User: The target is a DUF2249 domain-containing protein from Deinococci, possibly just one domain of it.

Target sequence: MGSRFLDNRGLEPPDPMIRTLEALEGMAPGEVLVIHNDRVPVYLLPQLADAGAEYQVEELPDGSARVRITKGA

Starting antibody Fv: VH: EVQLVESGGGLVQPGGSLRLSCAASGFTFSKFAMTWVRQAPGKGLEWVSVIKSDGSTDYADSVKGRFTISRHNSKNTLFLQMNSLRAEDTAVYYCAREGRVLTLDVWGQGTTVTVSS VL: DIQMTQSPSSLSASVGDRVTITCRASQSIHRFLNWYQQKPGKAPKLLIFAASYLQTGAPSRFSGSGSGTDFTLTISSLQPEDFATYYCQQSTYDYPWTFGQGTKLEIK

What is the site like?

Reply: The Fv meets the target's loop residues E12, P13 and P14 and its helical residues D15, I18, Y43, Q47 and D50, a mix of acidic, polar and nonpolar surface. Binder residues are marked VH or VL and numbered sequentially along each chain; unmarked ones are the target's. However plausible, the structures and binding effects here are computed, not measured.

User: For VH R100→Q/VL Y93→I, indicate the direction of any change in binding.

Reply: Predicted binding deteriorates. In the starting design, VH R100 makes a backbone hydrogen bond to Q47, and VL Y93 rests against Y43. The variant drops both a charge and an aromatic ring and has no reliable pose, so the cause is unresolved. The start remains the template, the best design so far.

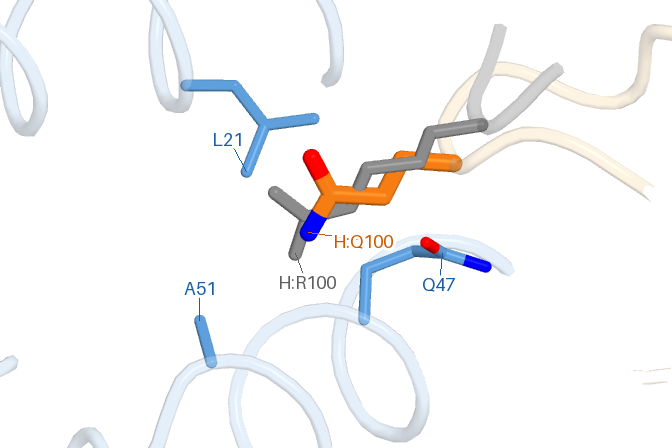
VH R100→Q near L21, Q47 and A51, with old side chains gray, new ones orange and target residues blue. The close-ups each come from a single predicted structure, whose polar contacts are dashed; some don't hold up in repeat predictions, and the text doesn't count them.

User: Is VH R100→L/VL Y93→A good or bad news for binding?

Reply: Very bad news, by prediction. Leucine has no charge, and alanine leaves little to meet Y43. Either loss could matter, and again no dependable pose emerges.

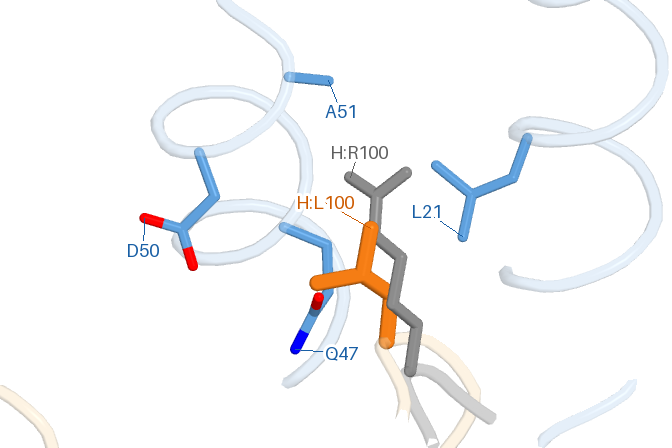
VH R100→L near L21, Q47, D50 and A51.

User: Which way does affinity move with VL R31→K/VL F32→M?

Reply: Upward, as modelled. In CDR-L1, lysine keeps arginine's salt bridge to D15, backbone hydrogen bond to P13 and packing on E12 and D15. Flexible methionine covers P13 and P14 as phenylalanine does. Elsewhere, VH S53 gains a hydrogen bond to D50, and VH R100 trades its Q47 bond for contact with D50, so the benefit may be indirect. This becomes the template.

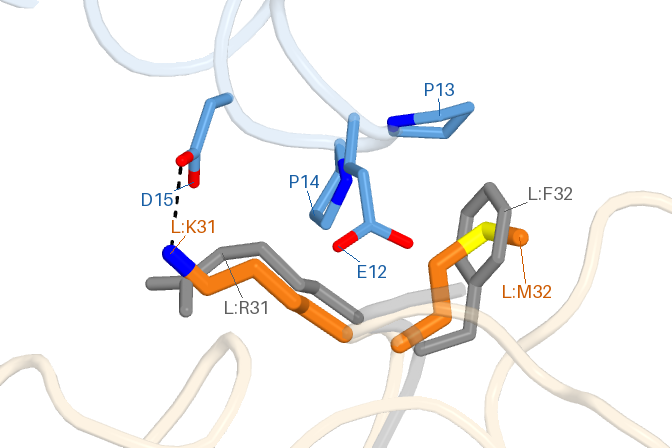
VL R31→K/VL F32→M beside E12, P13, P14 and D15.

User: For VL K31→Y/VL Y93→G, which way does binding change?

Reply: It is predicted to deteriorate sharply. Tyrosine cannot replace lysine's salt bridge to D15, and glycine has no side chain to lay against Y43. Without a credible pose, these are only likely causes.

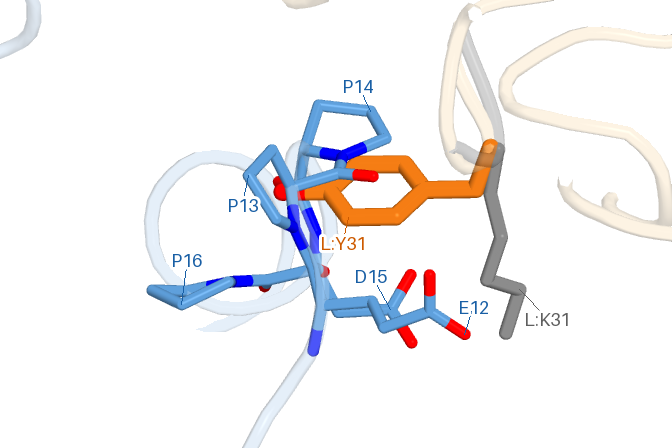
VL K31→Y, overlaid on the earlier design's pose, near E12, P13 and D15.

User: What is the news for VH L102→I/VL F49→L/VL Y53→F?

Reply: Very bad, in the prediction. In the template, VH L102 touches M17, VL F49 touches I18, and VL Y53 lies on I18 while hydrogen bonding to D15. The substitutions reshape two nonpolar contacts and remove that bonding hydroxyl, but the variant cannot be placed reliably.

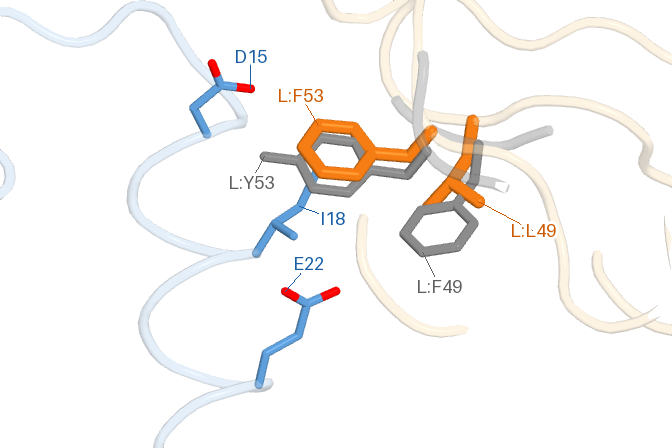
VL Y53→F/VL F49→L near D15, I18 and E22.

User: Where does affinity go with VL Y53→W/VL Y93→S?

Reply: Far downward in the model, with no trustworthy pose. Tryptophan is bulkier and lacks the hydroxyl that bonds D15, while serine removes the ring beside Y43. Every variant so far without that ring fares worse, though always with a second substitution.

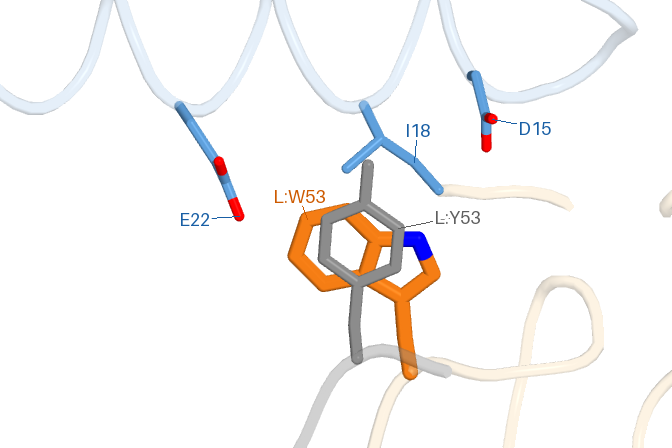
VL Y53→W near D15, I18 and E22.

User: For VH S53→Q/VL F49→Y/VL Y53→R, indicate the direction of change.

Reply: Predicted binding stays about level. VH Q53 retains the hydrogen bond to D50, and VL Y49 still meets I18. VL R53 keeps the I18 contact and replaces a hydrogen bond with salt bridges to D15 and E22, while VL K31 loses its packing on D15. Gains and costs may cancel, and the template stays.

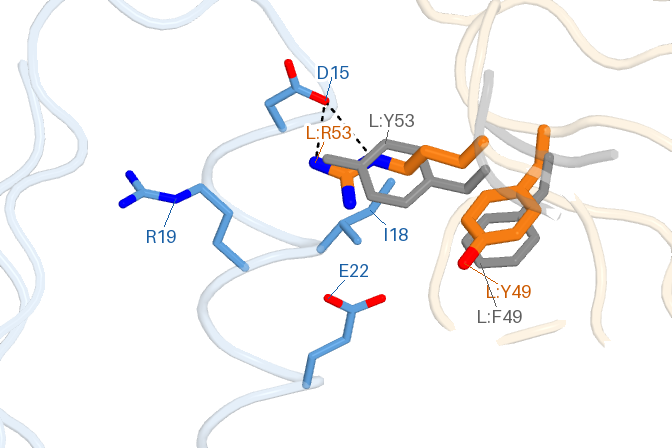
VL Y53→R/VL F49→Y near D15, I18, R19 and E22.

User: Is VL I29→V/VL Y53→R/VL Y93→F good or bad news?

Reply: Good news, as computed, and all three enter the template. Arginine suits this CDR-L2 position, pairing its charge with D15 while still lying against I18. VL F93 keeps Y43 and adds P13, so the hydroxyl seems dispensable. VL position 29 makes no lasting contact either way, and VL K31 again loses its D15 packing. Since the same arginine appears in the previous, level round, it cannot simply take the credit.

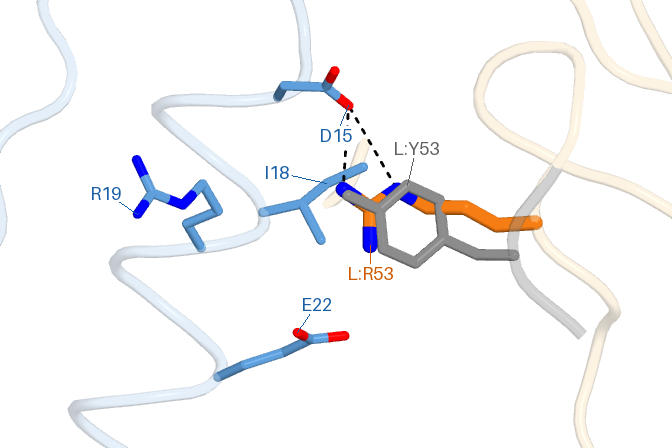
VL Y53→R near D15, I18, R19 and E22.

User: Which way does affinity move with VH D58→K/VH E98→Q/VL H30→S?

Reply: Essentially nowhere, by prediction. Neither VH position holds the target before or after. VL S30 keeps histidine's contact with P13 but loses its hydrogen bond to E12, suggesting that bond is not essential. The template is unchanged.

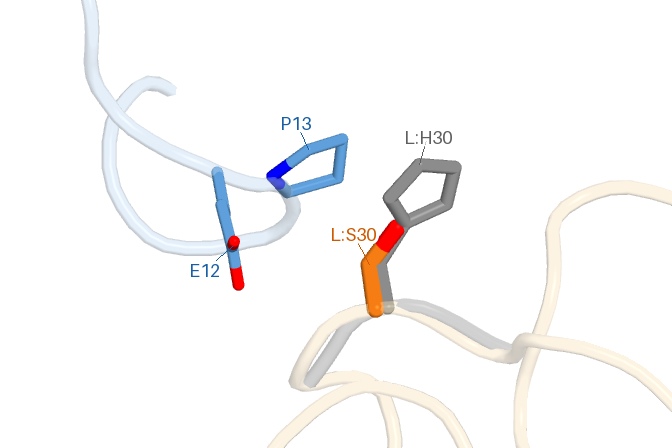
VL H30→S beside E12 and P13.

User: For VL H30→G/VL K31→R/VL F93→Y, how does binding change?

Reply: Modelled binding deteriorates greatly. The restored arginine and tyrosine keep the template's contacts, but glycine only grazes E12 and P13, and VL R53 loses its D15 salt bridge. New hydrogen bonds from VH K31 to the D50 backbone and VH R100 to Q47 do not compensate. Having no side chain at VL position 30 may loosen the hold on the target loop.

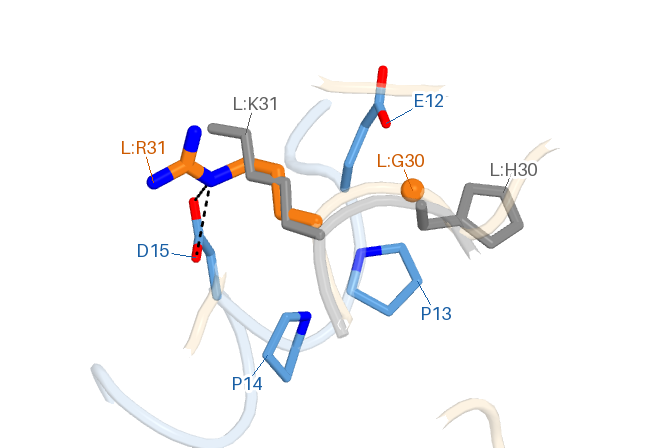
VL K31→R/VL H30→G beside E12, P13, P14 and D15.

User: What is the news for VH V101→G/VH T103→Y?

Reply: Good, according to the prediction, and this becomes the template. Glycine gives up valine's contact with I18 and just brushes Q47, while VH position 103 has no steady contact either way. Neighbouring VH R100, however, leaves Q47 and D50 to lie on L21 and form salt bridges with E22 and E25. VL F93 loses P13. The substitutions plausibly let CDR-H3 rearrange toward that acidic pair, though their shares cannot be separated.

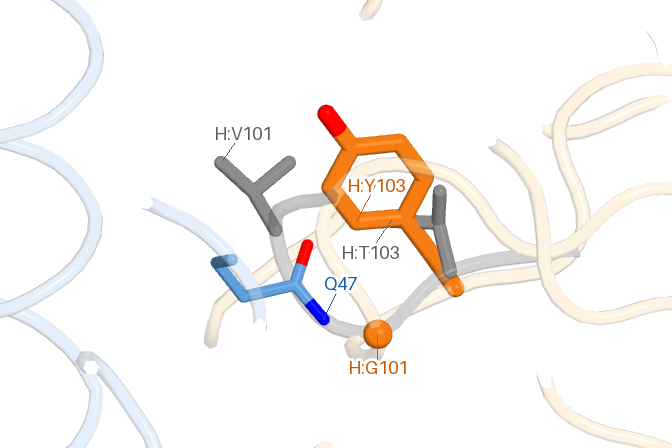
VH V101→G/VH T103→Y near Q47, with the old binder overlaid on the new pose.

User: Where does affinity go with VH S53→T/VH L102→F/VL R53→N?

Reply: Steeply downward, as predicted. Threonine keeps the D50 hydrogen bond and adds packing there. But VH L102 now spans P14, M17 and I18, whereas phenylalanine reaches only M17. Short, neutral asparagine loses both D15 and I18, and VH R100 loses E22. Poorer nonpolar fit and lost charge pairs probably both contribute.

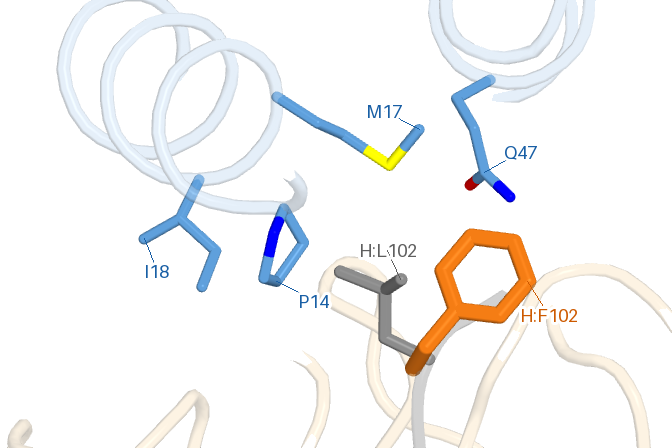
VH L102→F near P14, M17, I18 and Q47.

User: For VH G101→F/VL R53→Y, indicate the direction of change.

Reply: Computed binding deteriorates heavily. Phenylalanine gains I18 and L21, but VH R100 loses E22 and VH L102 loses P14 and M17, as if the ring displaces its neighbours. Tyrosine keeps I18 but offers D15 a hydrogen bond in place of a salt bridge.

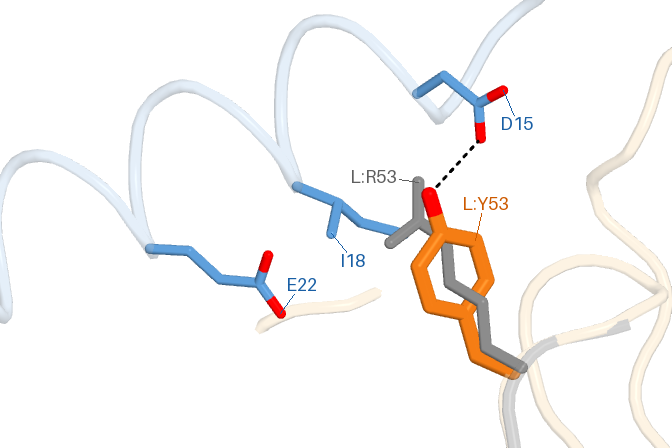
VL R53→Y near D15, I18 and E22.

User: Is VH G101→S/VL R53→L good or bad news?

Reply: Very bad news, in the model. Serine adds a hydrogen bond to Q47, and leucine preserves the I18 contact but cannot pair with D15. That lost salt bridge is the visible cost, though replacing glycine may also strain CDR-H3.

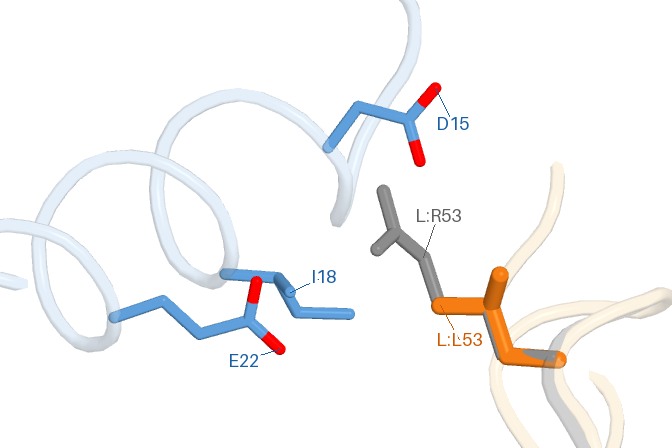
VL R53→L near D15, I18 and E22.

User: Which way does affinity move with VL M32→I/VL F93→L?

Reply: Far downward, by prediction. Isoleucine retains P13 and P14 and adds Y43. Leucine keeps Y43 but swaps phenylalanine's M17 contact for V42. The contacts alone hardly explain so large a drop, although it fits a preference for a ring at VL position 93.

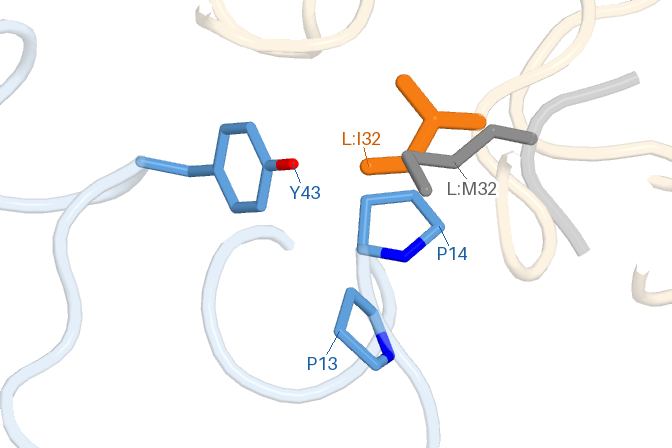
VL M32→I beside P13, P14 and Y43.

User: For VL F49→Y/VL A50→V/VL F93→V, how does binding change?

Reply: Predicted binding falls a long way. VL V50 adds I18 to alanine's P14 contact, but VL Y49 loses I18 and VL R53 loses its D15 salt bridge. Tyrosine keeps I18 in an earlier round, so crowding by VL V50 is a possible cause. VL V93 also lacks the ring and loses M17.

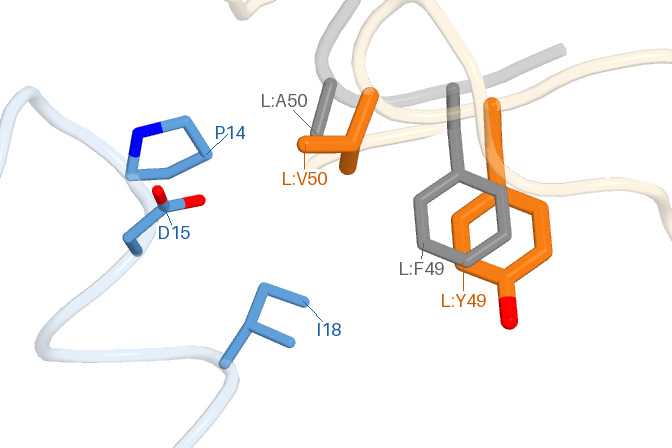
VL A50→V/VL F49→Y near P14, D15 and I18.

User: Which design is best overall?

Reply: The template carrying VH V101→G/VH T103→Y/VL I29→V/VL R31→K/VL F32→M/VL Y53→R/VL Y93→F. It is predicted to bind far better than the start, with a confidently modelled interface.

Its sequence: VH: EVQLVESGGGLVQPGGSLRLSCAASGFTFSKFAMTWVRQAPGKGLEWVSVIKSDGSTDYADSVKGRFTISRHNSKNTLFLQMNSLRAEDTAVYYCAREGRGLYLDVWGQGTTVTVSS VL: DIQMTQSPSSLSASVGDRVTITCRASQSVHKMLNWYQQKPGKAPKLLIFAASRLQTGAPSRFSGSGSGTDFTLTISSLQPEDFATYYCQQSTFDYPWTFGQGTKLEIK

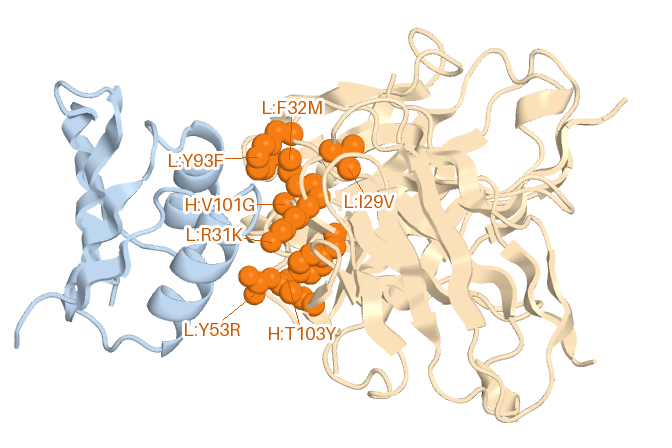
The final complex, with the target pale blue, the binder pale orange and side chains that differ from the start as orange spheres.

User: What does this target want from a binder?

Reply: The predictions favor positive charges around a closely fitted nonpolar centre. VL K31 and VL R53 pair with D15, and VH R100 with E22 and E25. Between them, VH L102, VL M32, VL F49 and small VL A50 cover P13, P14, M17 and I18, while aromatic VL F93 meets M17 and Y43. At the edges, VH S53 and VL S67 hydrogen bond to D50 and E12, and VL H30 rests on P13.

Because substitutions come in groups, the preferences at single positions are inferences. The predictions favor keeping glycine at VH position 101. They argue against removing those positive charges, losing the ring at VL position 93, stripping VL position 30 to glycine, or enlarging VH L102 or VL A50.